# Interface mutations in a nanobody against (R)-2-hydroxyglutarate dehydrogenase

The binding site on (R)-2-hydroxyglutarate dehydrogenase (hgdH) from Acidaminococcus fermentans posed a problem of mixed chemistry. It consisted mostly of loops, in which hydrophobic side chains lay next to acidic and other polar ones. A binder had to cover the nonpolar surface while leaving the neighbouring charges either solvated or paired.

Target sequence: MKVLCYGVRDVELPIFEACNKEFGYDIKCVPDYLNTKETAEMAAGFDAVILRGNCFANKQNLDIYKKLGVKYILTRTAGTDHIDKEYAKELGFPMAFVPRYSPNAIAELAVTQAMMLLRHTAYTTSRTAKKNFKVDAFMFSKEVRNCTVGVVGLGRIGRVAAQIFHGMGATVIGEDVFEIKGIEDYCTQVSLDEVLEKSDIITIHAPYIKENGAVVTRDFLKKMKDGAILVNCARGQLVDTEAVIEAVESGKLGGYGCDVLDGEASVFGKDLEGQKLENPLFEKLVDLYPRVLITPHLGSYTDEAVKNMVEVSYQNLKDLAETGDCPNKIK

Starting design, a nanobody (VHH) of 121 residues: QVQLQESGGGLVQPGSSLRLSCAASGFDFSYYGMAWVRQAPGKGPEWVSSISYSGTKTFYATSVKGRFSISRDNPSKTLYLQMNSLRPEDSAVYYCARMIRVPEGYTYDYRGQGTQVTVSS

Computed backbone of the complex, before any changes:
């Protein structure tokens, strides 16, 4: 079985090779994304492809894959909107995805951003990097064990974040659309209003549902405690960016951390040093550093997350090739 | 076994009100978010409204916001939809649906047989 893997970075190559020891595929890893006719034609002589979210299995590229004799389409992503699923089914492509790969990776990044904001480490270390070792009043911090941490969304990632904050000694409360069983040892499930009223730190781990709109609105922010910290490592669309900027500027938010932005494709992955950003809201967010911390969608860029994405993709291919089905088949 | 039974539909004039009920059994009703979905003849299903397990968080489709109100009574295992200012375009079969979590968000694993709402002048 010959497999072409798109969007592979050099640091990921050893993981692709190590995971393949149990499967024995003839793999080729390329840094290119499936986004042009030329990158689609790279699949000549291959039986299967493994895509990423910046790969576009549109009608043009699916037609090329059919002509080249590609048989299986895998994606090492939880999202599948980059694949024209209806057309792929029409052409007879079995497809599979990776629904879960590392809740810990994303939760840890959210905890890290929250703790950097709580303890003022970005502010402090940016000053010591310039040889300024004076201690000032802005460095004074509340210990996390004296904080209430609110978790919005108690799926797999939110529960891991709750467990980590509990392990650090925080009082942890959380909200979800469902009653979540088995969390009583580390999290008290409450209403959203109670999360807003009581929390010193709020971390967002809810899914984005287009029909529901943003979760973090001006009304959400108004109900938060003065000076509270907000972190979003879930989806950029969950947050009204302009409302958050206003809240940081006014001091309603003591800090904001994020790994995602609504419209992030215009900036993430690019070196824009010395340039004015086209999106004026992103320009304002950058200017609010160190009260605003932005990481460029790094939540799943870890050893364990990549290992799980690759292992599950290889297993999905094995299952599809041997039986015509798999637990993670795109239907 | 999960059962959902809708009632309260009927034939009404535009501007009227109706209250739909959904009796739930065979599962722990208080653990689940619930939804109303409707389907007009010849059209696909349309999400109308959702409510969290406790009833404290509600969501509405733009087409019904301000006119419809979702609620639940967990002791009686009953979901409600209060529909005010009904329009002809609200005519559909209305289904009660149980929400479940999936990796990409939420979907529905069970729905009832539905109750017909017809708004006609």
């Amino acid at each position: 079985m010959k497999v072409l893997c798109y969007g592979v970075r050099d640091v990921e190559l050893p993981i692709f090779e190590a995971c393949n020891k149990e499967f024995g595929y003839d793999i080729k890893c390329v840094p290119d994304y499936l986004n042009t006719k030329e990158t689609a034609e790279m699949a000549a002589g291959f039986d299967a492809v493994i895509l990423r979210g910046n790969c576009f299995a549109n009608k043009q590229n699916l037609d090329i894959y059919k002509k080249l004799g590609v048989k299986y389409i895998l994606t090492r992503t939880a999202g599948t909107d980059h694949i024209d699923k209806e057309y792929a089914k029409e052409l007879g492509f079995p497809m599979a995805f990776v629904p879960r790969y590392s809740p810990n990776a994303i939760a840890e990044l959210a905890v890290t951003q929250a703790m950097m904001l709580l303890r003022h480490t970005a502010y402090t270390t940016s000053r010591t990097a310039k040889k300024n070792f004076k201690v000032d009043a802005f460095m004074f911090s509340k210990e996390v064990r004296n904080c209430t941490v609110g978790v919005v969304g108690l799926g797999r990632i939110g529960r891991v974040a709750a467990q980590i904050f509990h392990g650090m000694g925080a009082t942890v409360i959380g909200e979800d659309v469902f009653e979540i069983k088995g969390i009583e040892d580390y999290c008290t499930q409450v209403s959203l209003d109670e999360v807003l009223e009581k929390s010193d730190i709020i971390t967002i781990h809810a899914p984005y549902i287009k029909e529901n709109g943003a979760v973090v609105t001006r009304d959400f922010l108004k109900k938060m405690k003065d000076g509270a910290i907000l972190v979003n490592c879930a989806r950029g669309q969950l947050v009204d960016t302009e409302a958050v900027i206003e809240a940081v500027e006014s001091g309603k938010l003591g800090g904001y951390g994020c790994d995602v932005l609504d419209g992030e494709a215009s900036v993430f992955g690019k070196d824009l040093e010395g340039q004015k950003l086209e999106n004026p809201l992103f320009e304002k967010l950058v200017d609010l550093y160190p009260r605003v911390l932005i990481t460029p969608h790094l939540g799943s860029y870890t050893d364990e997350a990549v290992k799980n994405m690759v292992e599950v993709s290889y297993q999905n291919l094995k299952d599809l090739a041997e039986t015509g089905d798999c637990p993670n088949k795109i239907k | 076994q999960v059962q959902l039974q809708e009632s309260g539909g009927g034939l009404v004039q535009p501007g009227s009100s109706l209250r739909l009920s959904c009796a739930a059994s065979g599962f722990d009703f208080s653990y689940y978010g619930m939804a109303w979905v409707r389907q007009a003849p010849g059209k696909g299903p349309e999400w109308v409204s959702s409510i969290s397990y406790s009833g404290t968080k509600t969501f509405y489709a733009t087409s019904v916001k301000g006119r419809f109100s979702i609620s639940r009574d967990n002791p009686s295992k009953t979901l409600y939809l209060q529909m005010n200012s009904l329009r002809p375009e609200d005519s559909a079969v209305y289904y009660c649906a149980r929400m479940i979590r999936v990796p990409e968000g939420y979907t529905y694993d069970y729905r009832g047989q539905g109750t017909q709402v017809t708004v006609s002048s």

All structures described here, like all gains, losses and neutral effects, were computational estimates and not measurements. Each variant was made from the best design so far and compared with it. Residues were numbered sequentially along each chain, not by an antibody convention.

## K57Q

Lys57, in the binder's second complementarity-determining region (CDR2), formed a salt bridge with target Glu175 and was replaced by glutamine. The variant was predicted to be a regression from the starting design.

Its position on the target could not be modelled reliably. Glutamine is polar but uncharged, so loss of the ion pair was the likely cause. Lysine was kept.

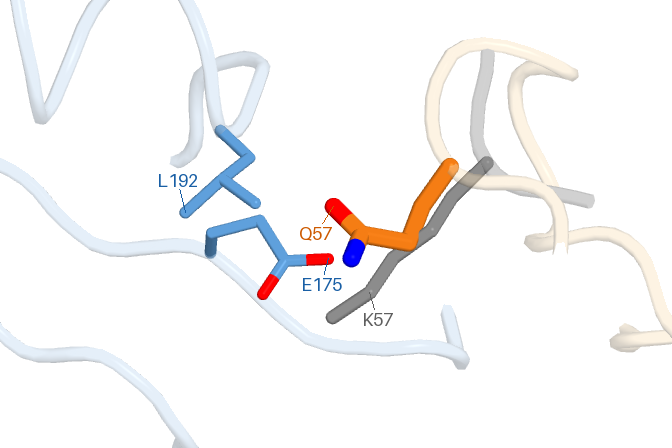
Close-up of K57Q, with the old side chain in gray, the new one in orange, and target Glu175 and Leu192 in blue. In every panel, a dashed line is a polar contact in that particular model; a bond that most other predictions lack is treated as absent in the text.

## M99F

Binder Met99, in CDR3, lay against target Val177 and Phe178. When it was mutated to phenylalanine, predicted affinity diminished sharply, and the mutation was dropped.

No dependable structure of the complex emerged. Methionine can bend to fit its surroundings, and a rigid aromatic ring may have been too bulky for the same space, despite being hydrophobic.

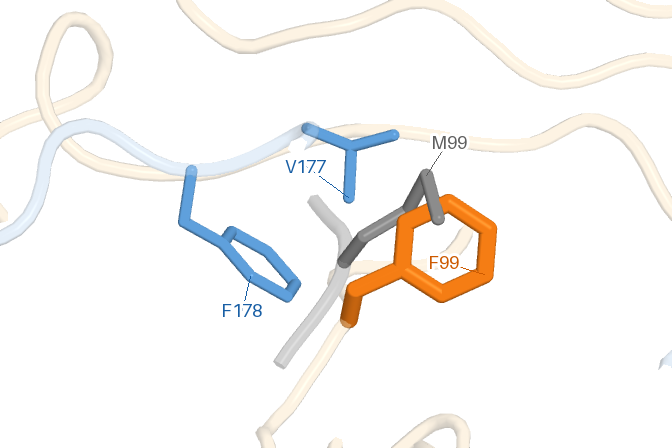
M99F, shown with target Val177 and Phe178.

## K57N

Binder Lys57, the salt-bridge partner of target Glu175, was changed to asparagine. In the computed comparison, this left the binder less adherent to the target than the starting design.

The binding geometry was too uncertain to assign contacts. Asparagine is neutral like glutamine and shorter still, so the result again suggested that Glu175 was best met by a positive charge. The starting design was retained.

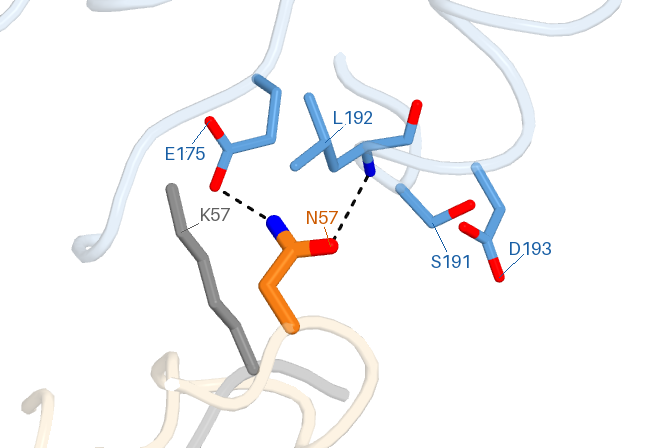
K57N, shown with target Glu175, Ser191, Leu192 and Asp193.

## K57R

Arginine was substituted for binder Lys57, opposite target Glu175. The calculation flagged an affinity gain, and the K57R variant became the best design so far.

Arg57 preserved the salt bridge and also packed against target Glu175 and Leu192, while binder Met99 lost its contact with target Val177. The longer side chain and broad guanidinium group probably added contact surface without sacrificing the charge pair.

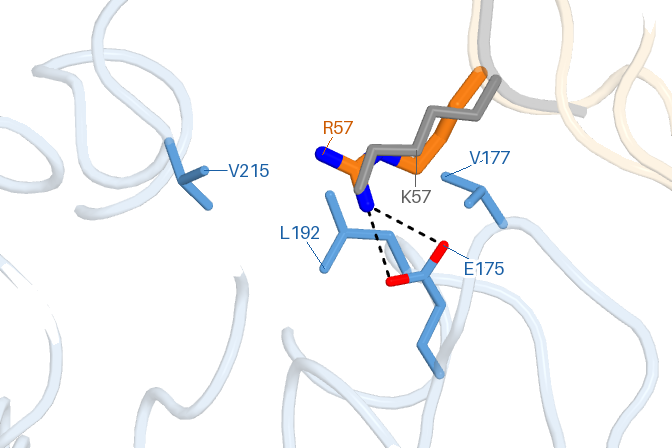
K57R, shown with target Glu175, Val177, Leu192 and Val215.

## F59N

Binder Phe59, in CDR2, rested on Asn212 in a target helix and was mutated to asparagine. The binder bearing F59N was predicted to underperform the K57R design and was set aside.

Asn59 made only marginal contact with Asn212. Packing gained elsewhere, including binder Trp47 on target Asn212 and binder Met99 on target Val177, did not compensate. A small polar side chain apparently could not replace the ring's surface, even opposite a polar partner.

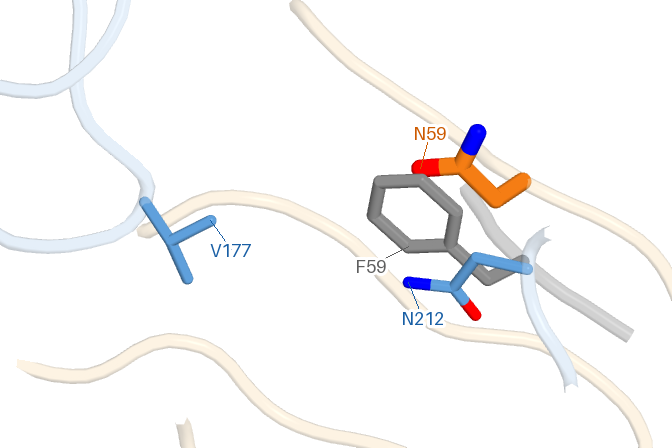
F59N, shown with target Val177 and Asn212.

## F59L

Leucine replaced the binder's Phe59 ring where it met target Asn212. Compared with the best design so far, F59L was predicted to reduce affinity, and phenylalanine stayed.

Leu59 still reached Asn212, and new contacts joined binder Trp47 to target Asn212 and binder Glu104 to target Phe97. However, binder Arg57 no longer packed against target Glu175 and Leu192. Hydrophobicity alone seemed insufficient at position 59, where the size or flatness of a ring probably mattered.

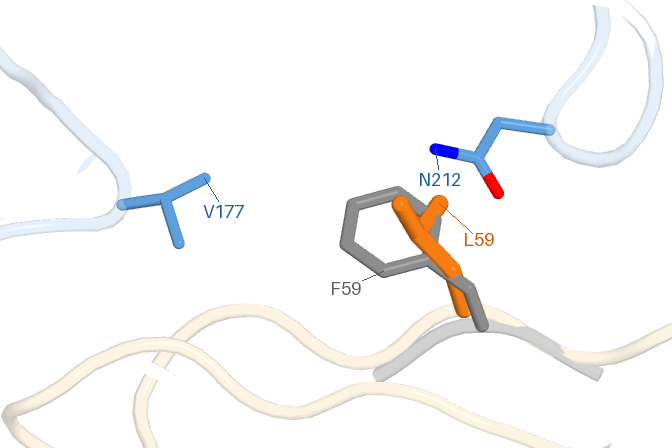
F59L, shown with target Val177 and Asn212.

## Y53N

Binder Tyr53, in CDR2, formed a main-chain hydrogen bond with the backbone of target Val177 and lay across Val177, Phe178, Glu179 and Gln189. Its mutation to asparagine was computed to be a large regression from the K57R design and was not retained.

The variant could not be placed on the target with confidence. Although asparagine has the same backbone groups, it offers much less surface, and the loss of broad aromatic packing was a plausible explanation.

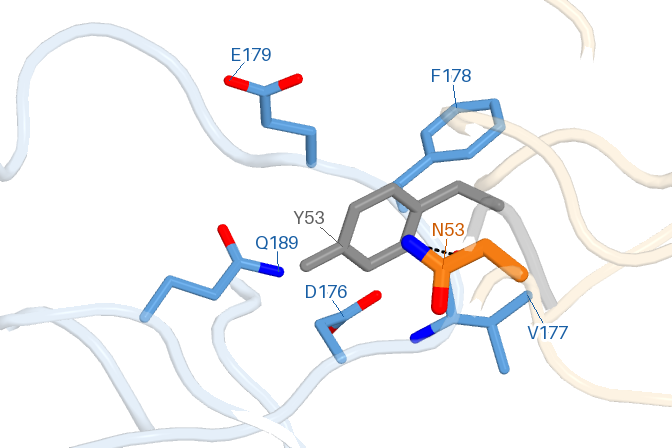
Y53N, shown with target Asp176, Val177, Phe178, Glu179 and Gln189.

## F59W

Binder Phe59, which contacted target Asn212, was exchanged for tryptophan. Predicted affinity improved greatly, making K57R/F59W the best design so far.

Trp59 maintained the contact with Asn212 and extended to target Val177. Binder Tyr32 also gained packing against target Phe178. The larger indole ring likely helped by spanning the distance between the helix and the hydrophobic loop, a reading consistent with the predicted losses for the smaller asparagine and leucine.

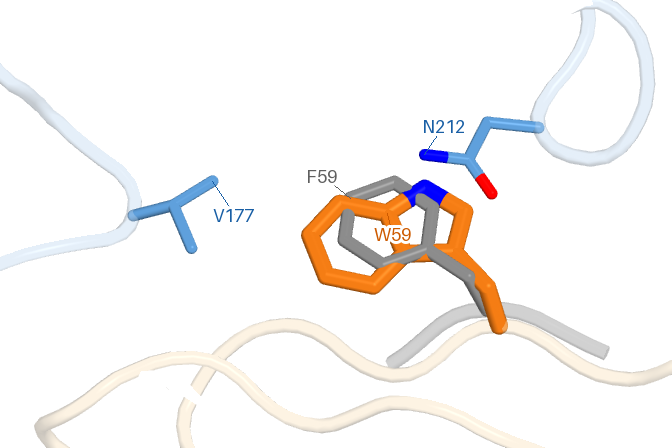
F59W, shown with target Val177 and Asn212.

## G33F

Binder Gly33, in CDR1, only grazed target Val177 and Phe178 and was mutated to phenylalanine. This rendered the modelled binder far less adherent than K57R/F59W, and the variant was discarded.

Its modelled placement was unreliable, so no new contacts could be interpreted. The space beside the glycine was probably too small to admit a benzyl group without displacing the target loop.

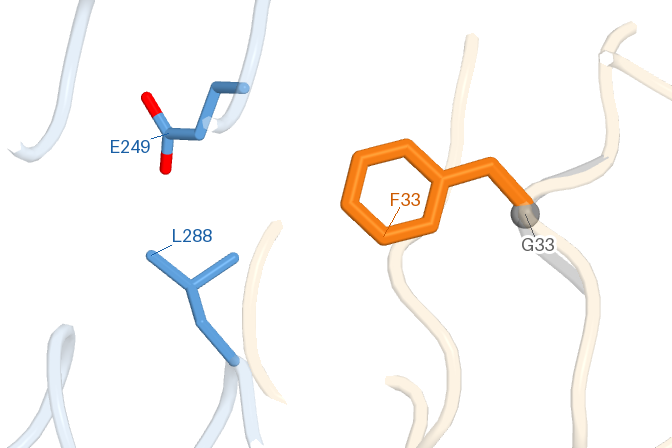
G33F, with the old binder laid onto the new pose and target Glu249 and Leu288 drawn.

## G33V

Valine was introduced in place of binder Gly33, at the fringe of contact with target Val177 and Phe178. The calculation indicated little or no effect on affinity, and K57R/F59W remained the best design so far.

Val33 packed against both target residues. At the same time, binder Tyr53 lost its contact with target Gln189, and binder Met99 and Arg101 lost theirs with target Phe178. The branched side chain appeared to gain its contacts at the expense of its neighbours.

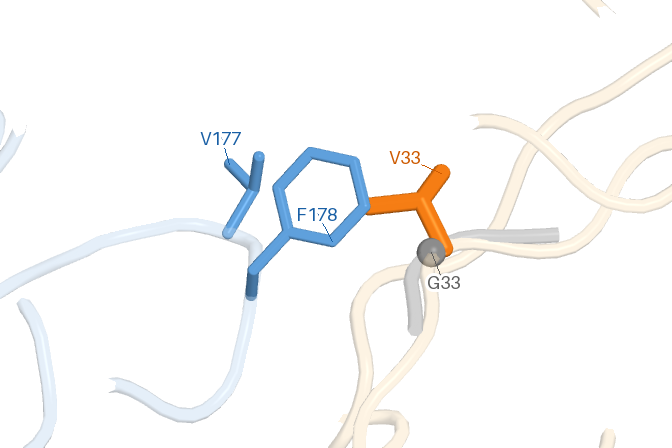
G33V, shown with target Val177 and Phe178.

## G33A

Mutation to alanine added a methyl group at binder Gly33, which had scarcely reached target Val177 and Phe178. The binder bearing G33A was predicted to outperform the best design so far, and G33A/K57R/F59W was carried forward.

Ala33 engaged both residues, as valine had, but no contacts were lost elsewhere. Together, the variants at this position suggested a shallow gap that a methyl group filled, valine crowded and phenylalanine could not enter.

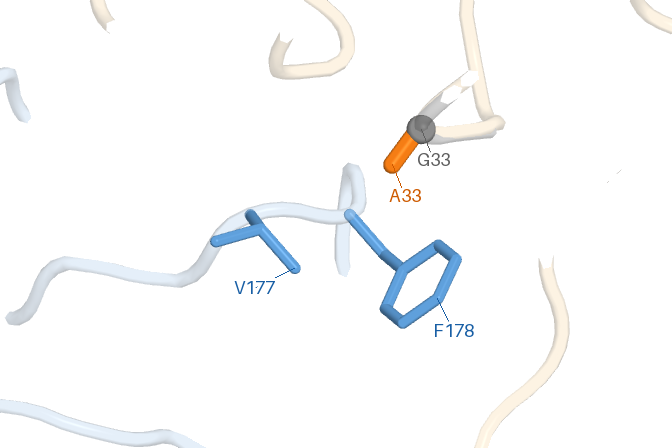
G33A, shown with target Val177 and Phe178.

## M99V

Binder Met99, which in this background contacted target Phe178, was shortened to valine. Compared with G33A/K57R/F59W, the mutation was predicted to roughly preserve affinity, and it was not adopted.

Val99 still lay against Phe178. Further along CDR3, binder Glu104 gave up its packing on target Ala78 and Gly79 and its salt bridge with Arg235, and instead touched and hydrogen-bonded to target Thr80. Position 99 thus seemed to tolerate a smaller aliphatic side chain much better than an aromatic one.

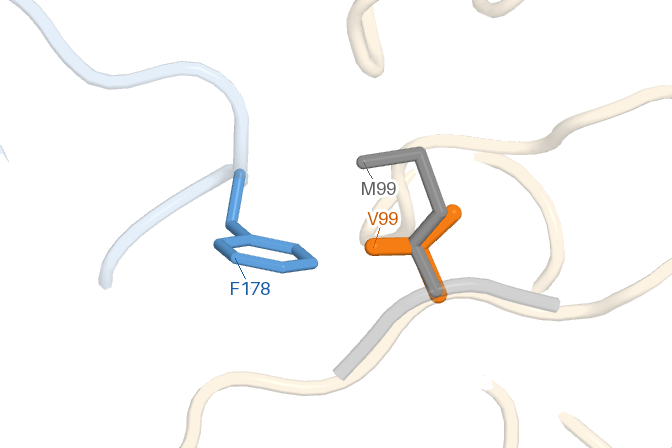
M99V, shown with target Phe178.

## Y53R

Arginine replaced binder Tyr53, which covered target Val177, Phe178, Glu179 and Gln189 and shared a backbone hydrogen bond with Val177. The prediction was a severe regression from the best design so far, so tyrosine was kept.

Arg53 retained the hydrogen bond and most of the packing, and it formed a salt bridge with Glu179. Binder Tyr31 also gained a hydrogen bond to target Lys181. However, the Gln189 contact disappeared, as did those of binder Glu104 with target Ala78, Gly79 and Arg235. These changes did not clearly account for so large a loss, but together with Y53N they suggested that the tyrosine ring was hard to replace.

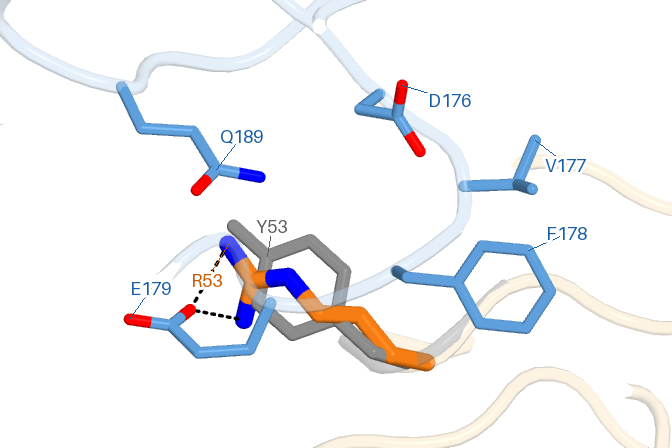
Y53R, shown with target Asp176, Val177, Phe178, Glu179 and Gln189.

## R57T

Binder Arg57, which paired with target Glu175 and packed against it and Leu192, was mutated to threonine. Computed affinity diminished relative to the best design so far, and arginine was retained.

Thr57 hardly reached Glu175 and formed no salt bridge. Elsewhere, binder Tyr31 gained a hydrogen bond to target Lys181, and binder Glu104 lost contact with target Gly79. As with glutamine and asparagine, the missing charge and shorter reach were the likely causes.

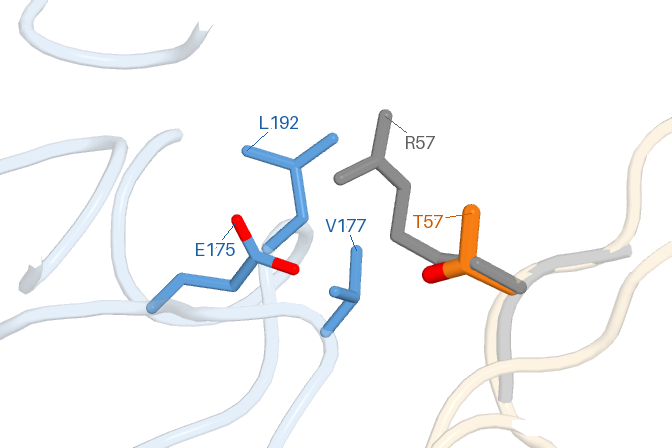
R57T, shown with target Glu175, Val177 and Leu192.

## G33A/K57R/F59W and the preferences of the site

The best design overall was G33A/K57R/F59W. It was predicted to bind far better than the starting design, and its interface was modelled with confidence.

Final sequence: QVQLQESGGGLVQPGSSLRLSCAASGFDFSYYAMAWVRQAPGKGPEWVSSISYSGTRTWYATSVKGRFSISRDNPSKTLYLQMNSLRPEDSAVYYCARMIRVPEGYTYDYRGQGTQVTVSS

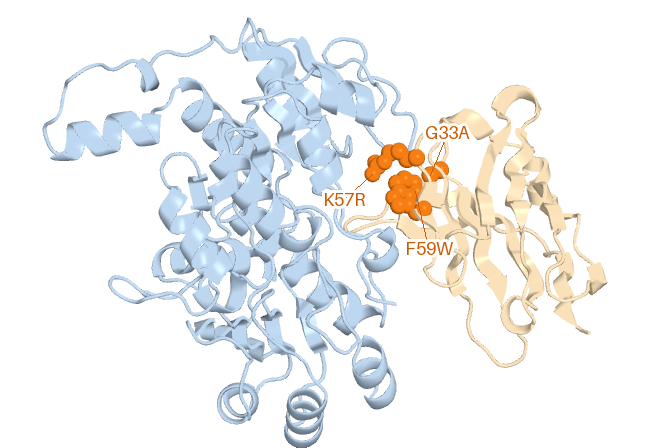
The whole final complex, with the target in pale blue, the binder in pale orange and the G33A/K57R/F59W side chains as orange spheres.

The modelled interface centred on target Val177 and Phe178, which were enclosed by binder Tyr32, Ala33, Ser52, Tyr53, Trp59, Met99, Arg101 and Tyr106. Backbone hydrogen bonds tied binder Tyr31 to target Glu179 and binder Tyr53 to target Val177. Around this core, binder Arg57, Arg101 and Glu104 formed salt bridges with target Glu175, Asp176 and Arg235, respectively. Only binder positions 33, 53, 57, 59 and 99 were varied, so the roles of the others were inferred from contacts alone.

The predictions favored broad aromatic side chains in CDR2, with tyrosine at 53 and tryptophan at 59, and a long cation at 57, preferably arginine. Against the hydrophobic core they favored alanine at 33 and either methionine or valine at 99. They disfavored neutral polar residues at 57, smaller nonaromatic residues at 59 and, most strongly, phenylalanine at 33 or 99 and loss of the ring at 53, even in exchange for a salt bridge.